# Mutations in a minibinder against a Sphingobium dioxygenase subunit

The target was the putative aromatic ring hydroxylating dioxygenase subunit beta from an unclassified Sphingobium.

Target sequence: MSAVSLLSPAERQAIEAECNRLVVAYAVLVDRRRYDEMVALFTEDCLFERPGVEAKGSEALRAFLDSRPATIATRHLCSHPFFERVGADEATAITYVTIFHGEGSDEGPNEVPGVAGLAEFHDVFRLTPNGWRIAHRVAKPTMIVRQ

Starting binder sequence: KKIKVAKKITKKEARELYDKIMRENASAEEAKELVREALGVEDEENVDKLVLALTESPEALLKLIEVKD

A model of the two together, with the target as the first chain:
Amino acid sequence: MSAVSLLSPAERQAIEAECNRLVVAYAVLVDRRRYDEMVALFTEDCLFERPGVEAKGSEALRAFLDSRPATIATRHLCSHPFFERVGADEATAITYVTIFHGEGSDEGPNEVPGVAGLAEFHDVFRLTPNGWRIAHRVAKPTMIVRQ
Amino acid sequence: KKIKVAKKITKKEARELYDKIMRENASAEEAKELVREALGVEDEENVDKLVLALTESPEALLKLIEVKD
Repeated sequence: MSAVSLLSPAERQAIEAECNRLVVAYAVLVDRRRYDEMVALFTEDCLFERPGVEAKGSEALRAFLDSRPATIATRHLCSHPFFERVGADEATAITYVTIFHGEGSDEGPNEVPGVAGLAEFHDVFRLTPNGWRIAHRVAKPTMIVRQ
Repeated sequence: KKIKVAKKITKKEARELYDKIMRENASAEEAKELVREALGVEDEENVDKLVLALTESPEALLKLIEVKD
């Protein structure tokens, strides 16, 4: 049976819930610099892209995370993902992301000038033997704050 | 630990680089070229760190750099 077979409502809901958990976990883990756990949310052969950054594979993703400045503090606030496609072993979604940047501790409170920007995560999720993972993420800026 | 750069950059200039990278959806290599030219940095490891800092925020870049004597 192909991956495009009809899913029961319960099967679809379970997949969407797990993929949503990956998106929210990413935001918390990256903001708290829990990079081993963050990279584990992705497939080993993942592709991570944003303007100015491309990481092919989990090893490259970890290297970019290790290069993040110690002086910044971030908060990524994610919407629930909007699923464009849900299959038995692959799903795609768009998540709206509001981003804050500040200086100081990861714990806070940190003073910030306001929202740093809005972006979208365009995600492909894939079922692996160890569960669902993010296989491809494009973080695409959609609103740039004028200053 | 600050990275030594050859050129001074203002808050406005750092924001303009950030905005350009975001508006144009610049590739990793395009962003590196912009940073190399703007800051006069040739060490590739430092260029990578500076691009990452800039794409987090212009303020993060400014905090990370120090002009060479």

Every structure and binding outcome described here came from computational prediction, and none was measured.

## Design 1: D19E/A26P/S27F/E56K

This variant's affinity was estimated to be far lower than that of the starting design, which remained the baseline. It could not be placed reliably on the target. Binder Ala26 had made a backbone hydrogen bond with target Gly52, and binder Glu56 had formed salt bridges with target Arg50 and Arg68. Proline lacks an amide hydrogen and lysine reverses the charge, so either might have hurt, but neither was isolated.

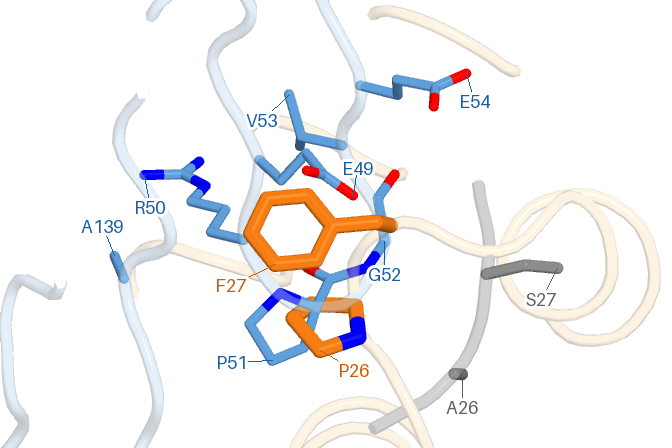
S27F and A26P overlaid on the earlier pose near target Pro51, Gly52 and Val53, with old side chains gray, new ones orange and target residues blue. Here and below, any dashes link polar atoms that lie close in one sampled model; only those that persist from model to model count as bonds in the text.

## Design 2: A26V

The prediction flagged A26V as possibly neutral for affinity, and it was not kept. This binder loop residue still hydrogen-bonded to target Gly52 through its backbone, which valine can offer just as alanine does.

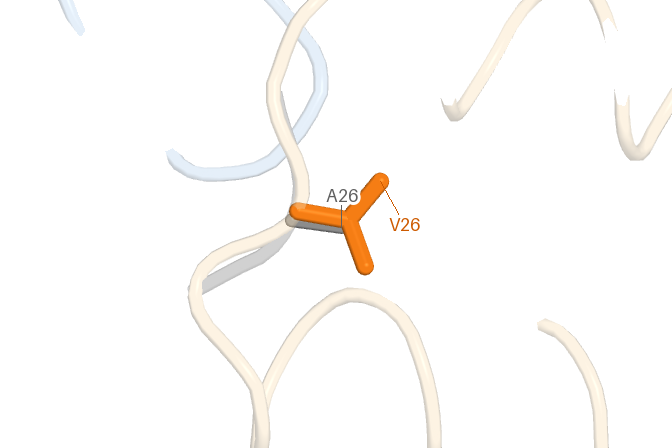
A26V, with no target residue near enough to draw.

## Design 3: R15E

The takeaway for R15E was that predicted binding held steady, so the baseline stayed. In binder helix 1, Arg15 had rested against target Gln147, whereas Glu15 only grazed target Arg146. Binder Asp19 gained a salt bridge to that arginine while binder Glu56 lost target Ile72 and His101, changes that may have cancelled out.

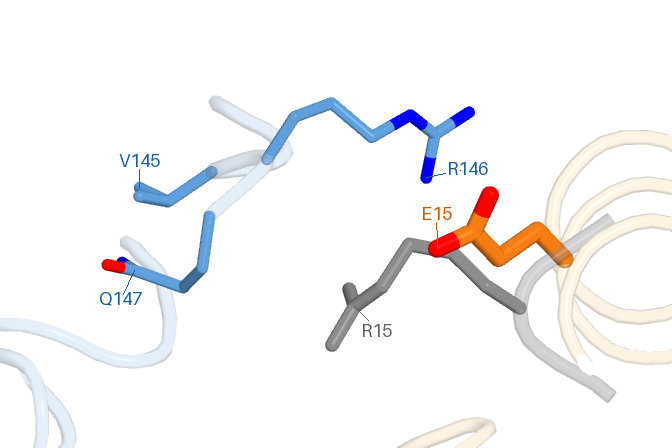
R15E beside target Val145, Arg146 and Gln147.

## Design 4: A28D/L52Y

A28D/L52Y made the binder bind worse in the model and was dropped. In binder helix 2, Asp28 still touched target Val53 but sat near the like charge of target Glu54. In helix 3, binder Tyr52 added hydrogen bonds to target Arg50 and Arg68, yet binder Glu56 lost its salt bridge to the latter. Either repulsion or the bulky ring could have been responsible.

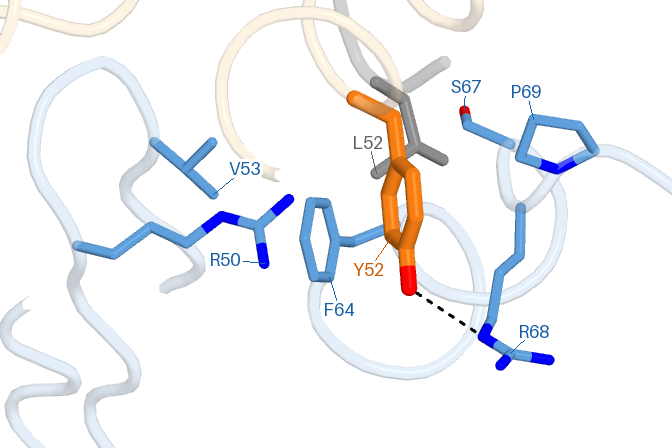
L52Y among target Arg50, Phe64, Ser67, Arg68 and Pro69.

## Design 5: I21E

The estimated affinity of I21E fell far below that of the baseline, which stood. Ile21 in binder helix 1 had lain against target Pro51, and the variant had no dependable bound position. A charged carboxylate was probably a poor partner for the nonpolar proline ring.

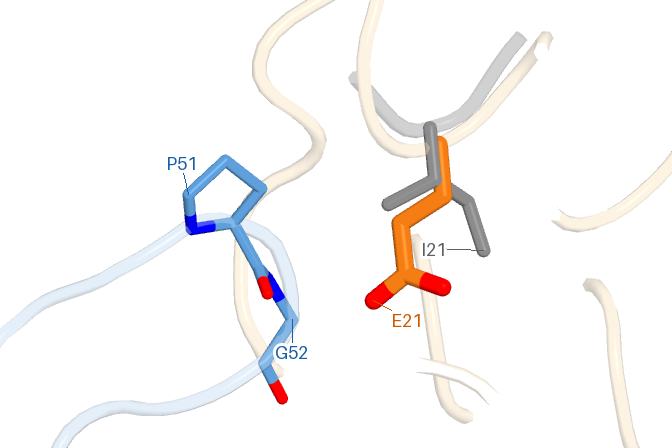
I21E next to target Pro51 and Gly52.

## Design 6: I21G/R23L/N25Q/A53L

This set was flagged for a large predicted affinity loss and was discarded. No trustworthy complex emerged. Binder Arg23, Asn25 and Ala53 had only brushed the target, so removing the binder's Ile21 side chain from target Pro51 was a plausible cause, though not an isolated one.

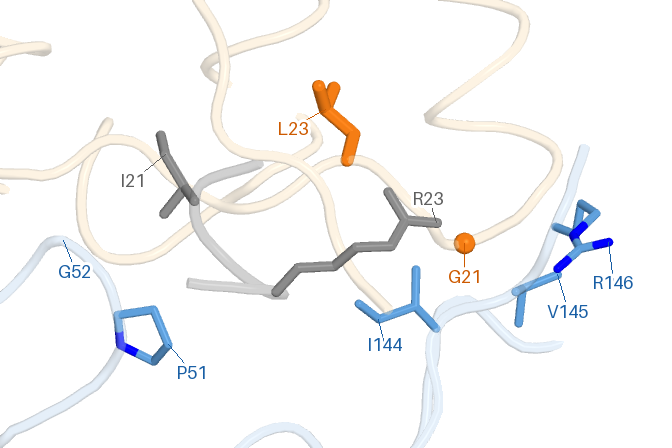
I21G and R23L overlaid on the earlier pose near target Pro51, Gly52 and Ile144.

## Design 7: A26L/L52N

The takeaway for A26L/L52N was that predicted binding improved, and both mutations entered the baseline. Binder Leu26 preserved the backbone bond to target Gly52. Binder Leu52 had leaned on target Phe64, Ser67 and Arg68. Asparagine kept the first two contacts and added a hydrogen bond to target Ser67 and a backbone hydrogen bond with target Arg50. A small amide seemed to suit this partly polar patch, although this design alone could not separate the mutations.

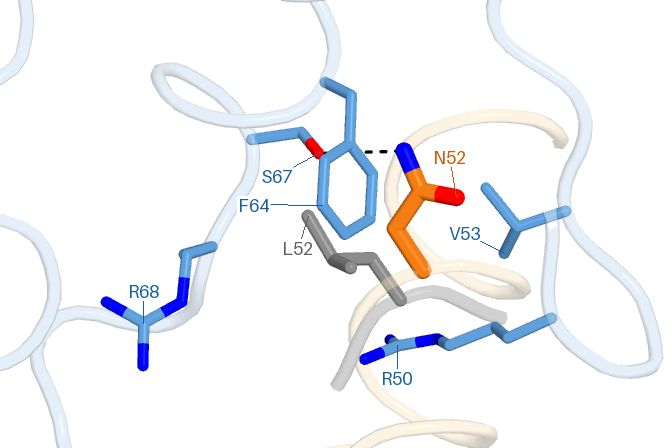
L52N among target Arg50, Phe64 and Ser67.

## Design 8: K1H/E44D/N46L/D48E

Together these mutations made the binder bind better in the model, and all were carried forward. None of the positions, at the binder's N terminus and in helix 3, touched the target consistently before or after. Binder Val51 gained contact with target Gly52 and binder Glu56 lost target Pro69, but the contacts did not explain the gain.

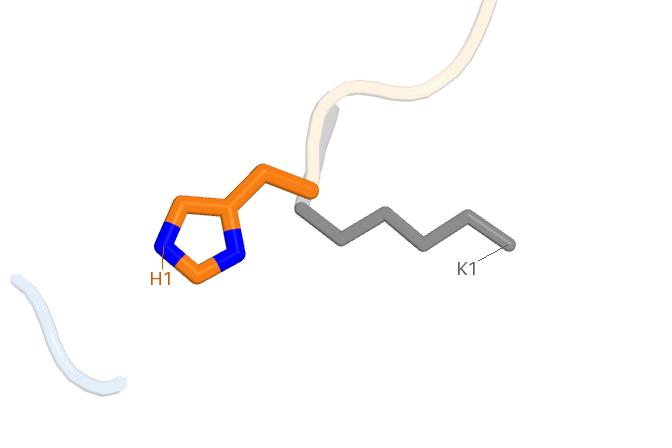
K1H, with no target residue within drawing range.

## Design 9: A6S

The affinity of A6S was estimated to be close to the baseline's, and alanine stayed. Neither residue at this binder loop position made lasting contact with the target.

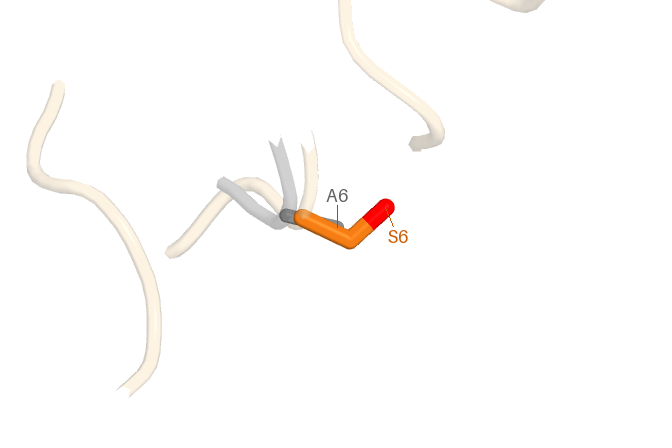
A6S, with no target residue close enough to show.

## Design 10: M22E

The prediction flagged a possible affinity loss for M22E, which was dropped. Met22 in binder helix 1 had spanned target Pro51 and Pro141, while glutamate reached only the latter. These rings apparently favored a hydrophobic neighbor.

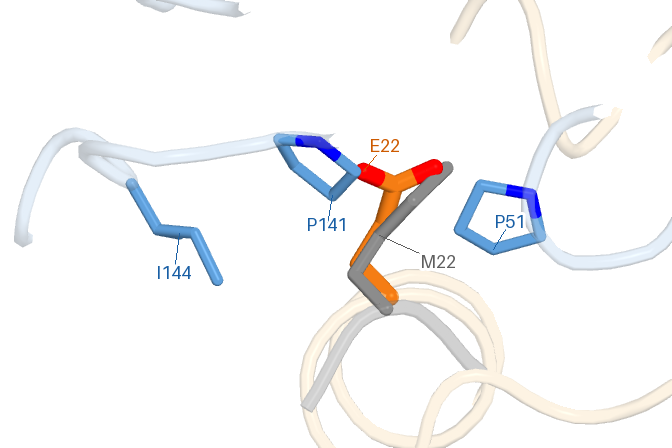
M22E near target Pro51, Pro141 and Ile144.

## Design 11: N52L

The takeaway for N52L was that predicted binding deteriorated, so binder Asn52 stayed. Leucine touched target Val53, Phe64 and Ser67, but the hydrogen bonds to target Arg50 and Ser67 disappeared. This reversion isolated the benefit of asparagine. Since Tyr52 had also made hydrogen bonds in a poorer design, compact size may have mattered alongside polarity.

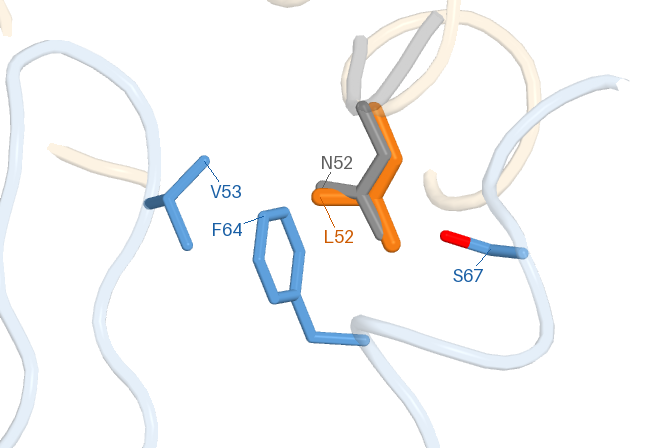
N52L against target Val53, Phe64 and Ser67.

## Design 12: E56D

E56D left modelled binding essentially unchanged and was not adopted. The shorter acid in binder helix 3 kept the salt bridge to target Arg50 but lost the links to target Arg68 and His101, suggesting that those were dispensable.

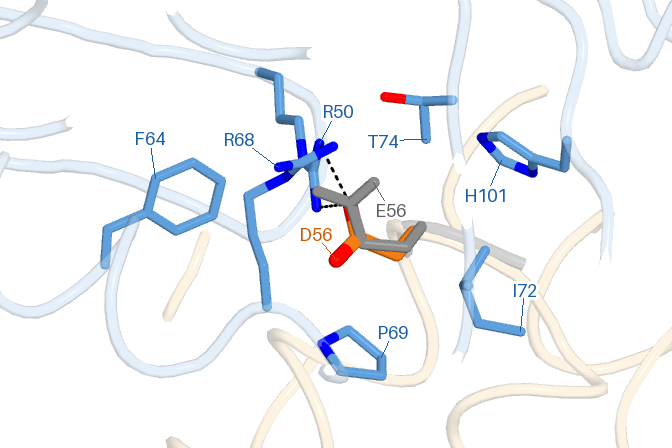
E56D near target Arg50, Arg68 and His101.

## Design 13: D19L

The affinity of D19L was estimated to be higher than the baseline's, and it became the new baseline. Binder Asp19 had scarcely reached target Ile144, whereas leucine settled against it, joined by binder Tyr18 and Met22. Replacing a charge with a hydrocarbon probably let helix 1 form a hydrophobic cluster around that isoleucine. Binder Glu56 meanwhile lost its backbone hydrogen bond with target His101.

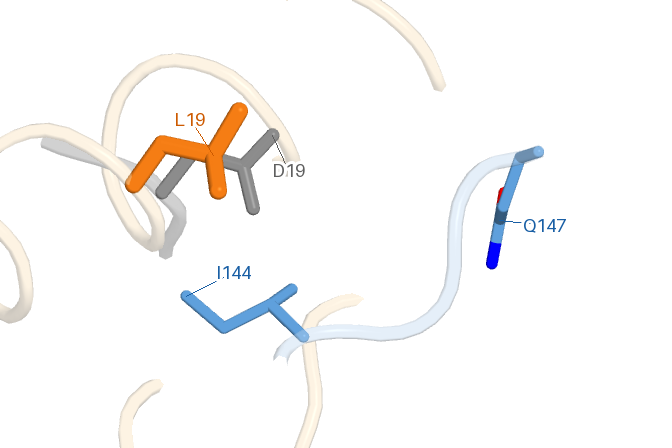
D19L beside target Ile144 and Gln147.

## Design 14: A31Q/V51A/E59D/K63R

This combination was flagged for a large predicted affinity loss and was rejected. Binder Gln31 gained packing against target Gly52, while binder Ala51 lost valine's faint contact there. In binder helix 4, Asp59 lost glutamate's hydrogen bond to target Gln147, although Arg63 kept the salt bridge to target Glu103. Binder Asn52 also lost its bond with target Arg50. No single mutation could be blamed.

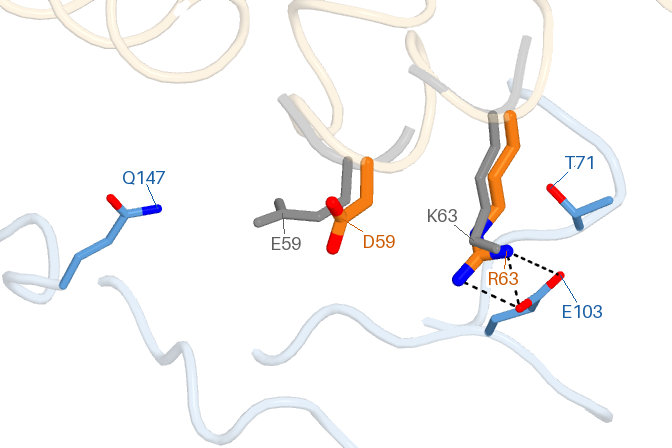
K63R and E59D with target Thr71, Glu103 and Gln147.

## Design 15: M22I/E56T

The takeaway for M22I/E56T was that computed binding held steady, and the baseline stayed. Binder Ile22 lost target Ile144 but still covered target Pro51 and Pro141, consistent with a hydrophobic preference. Binder Thr56 traded the salt bridges for a hydrogen bond to target Arg50.

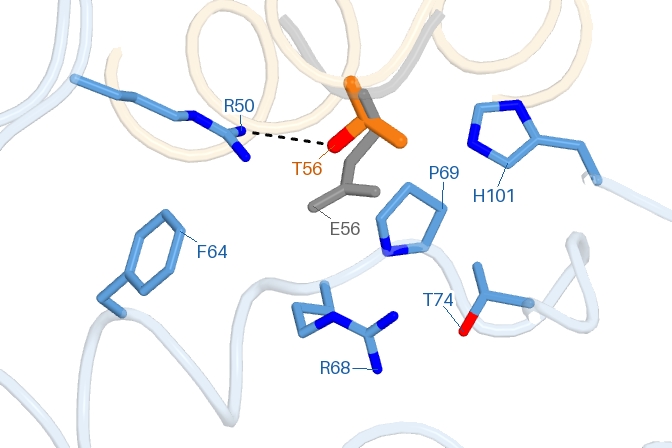
E56T near target Arg50, Arg68 and Pro69.

## Design 16: I21H

I21H made the binder bind far worse in the model and was discarded. Histidine still touched target Pro51, but binder Tyr18, Met22 and Asn52 lost their links to target Ile144, Pro51 and Arg50, respectively. With the glutamate and glycine variants, this suggested that isoleucine's nonpolar shape helped seat the wider interface.

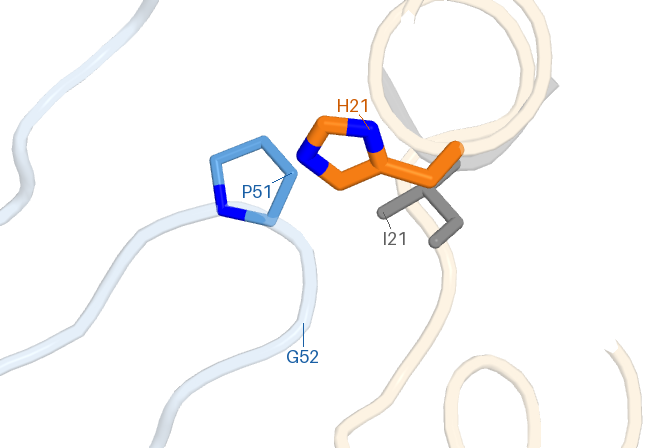
I21H next to target Pro51 and Gly52.

## Design 17: L26A/S27W/A53Y/K63R

This variant's affinity was estimated to be far below the baseline's, and it was dropped. Binder Ala26 kept the backbone bond to target Gly52, which binder Trp27 only skimmed. Binder Tyr53 pressed against target Arg68 and Pro69, binder Arg63 kept its salt bridge but not its packing with target Glu103, and binder Tyr18 lost target Ile144. Added bulk may have shifted the fit, but the contacts did not clearly explain so large a drop.

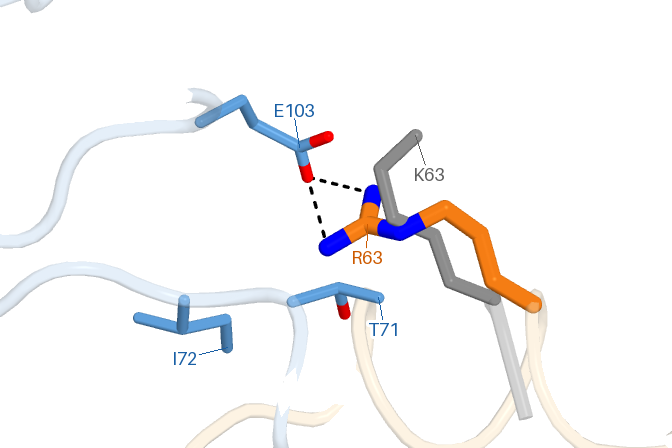
K63R beside target Thr71, Ile72 and Glu103.

## Design 18: E56M

The prediction flagged E56M as possibly making no difference to affinity, and binder Glu56 stayed. Methionine gave up the salt bridges to target Arg50 and Arg68 and lay against target Pro69 and Ile72. Nonpolar packing may have compensated, or the bridges may have contributed little.

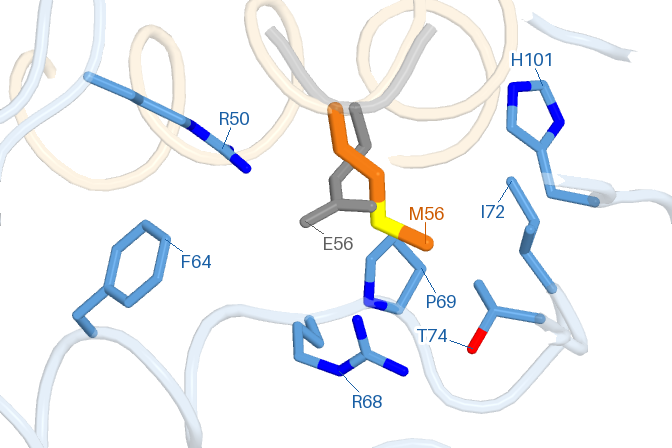
E56M among target Arg50, Arg68, Pro69 and Ile72.

## The final design and what the target favored

The best binder was design 13, carrying K1H/D19L/A26L/E44D/N46L/D48E/L52N, and its predicted binding was far better than the starting design's.

Final binder sequence: HKIKVAKKITKKEARELYLKIMRENLSAEEAKELVREALGVEDDELVEKLVNALTESPEALLKLIEVKD

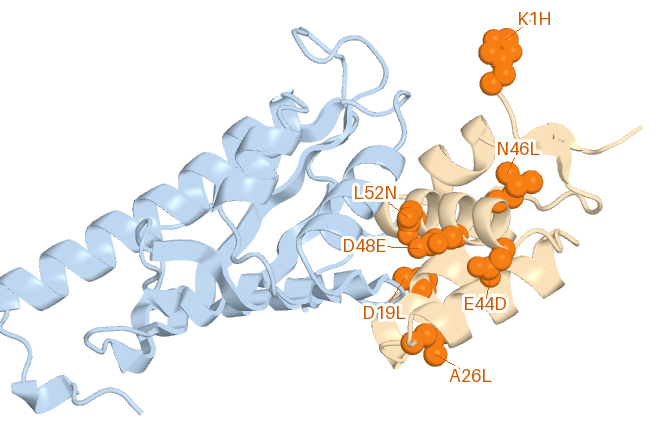
The final complex, with the target pale blue, the binder pale orange and side chains that differ from the start as orange spheres.

The predictions favored a hydrophobic face on binder helix 1, with Tyr18 and Leu19 against target Ile144, Ile21 against target Pro51, and methionine or perhaps isoleucine at binder position 22 across target Pro51 and Pro141. At binder position 52 they preferred asparagine, hydrogen-bonded to target Arg50 and Ser67, over leucine. K1H/E44D/N46L/D48E helped as a group, for unclear reasons.

Binder position 26 held target Gly52 through its backbone with alanine, valine or leucine. Binder position 56 tolerated glutamate, aspartate, methionine and, alongside M22I, threonine, so a negative charge appeared optional. Binder Glu59 and Lys63 reached target Gln147 and Glu103, though neither was tested alone.

The predictions most clearly disfavored glutamate or histidine at binder position 21 and glutamate at 22. Weaker evidence, from combined mutations only, argued against glycine at 21, proline at 26, large aromatics at 27, 52 or 53, an acid at 28 near target Glu54, and lysine at 56 facing the target's arginines.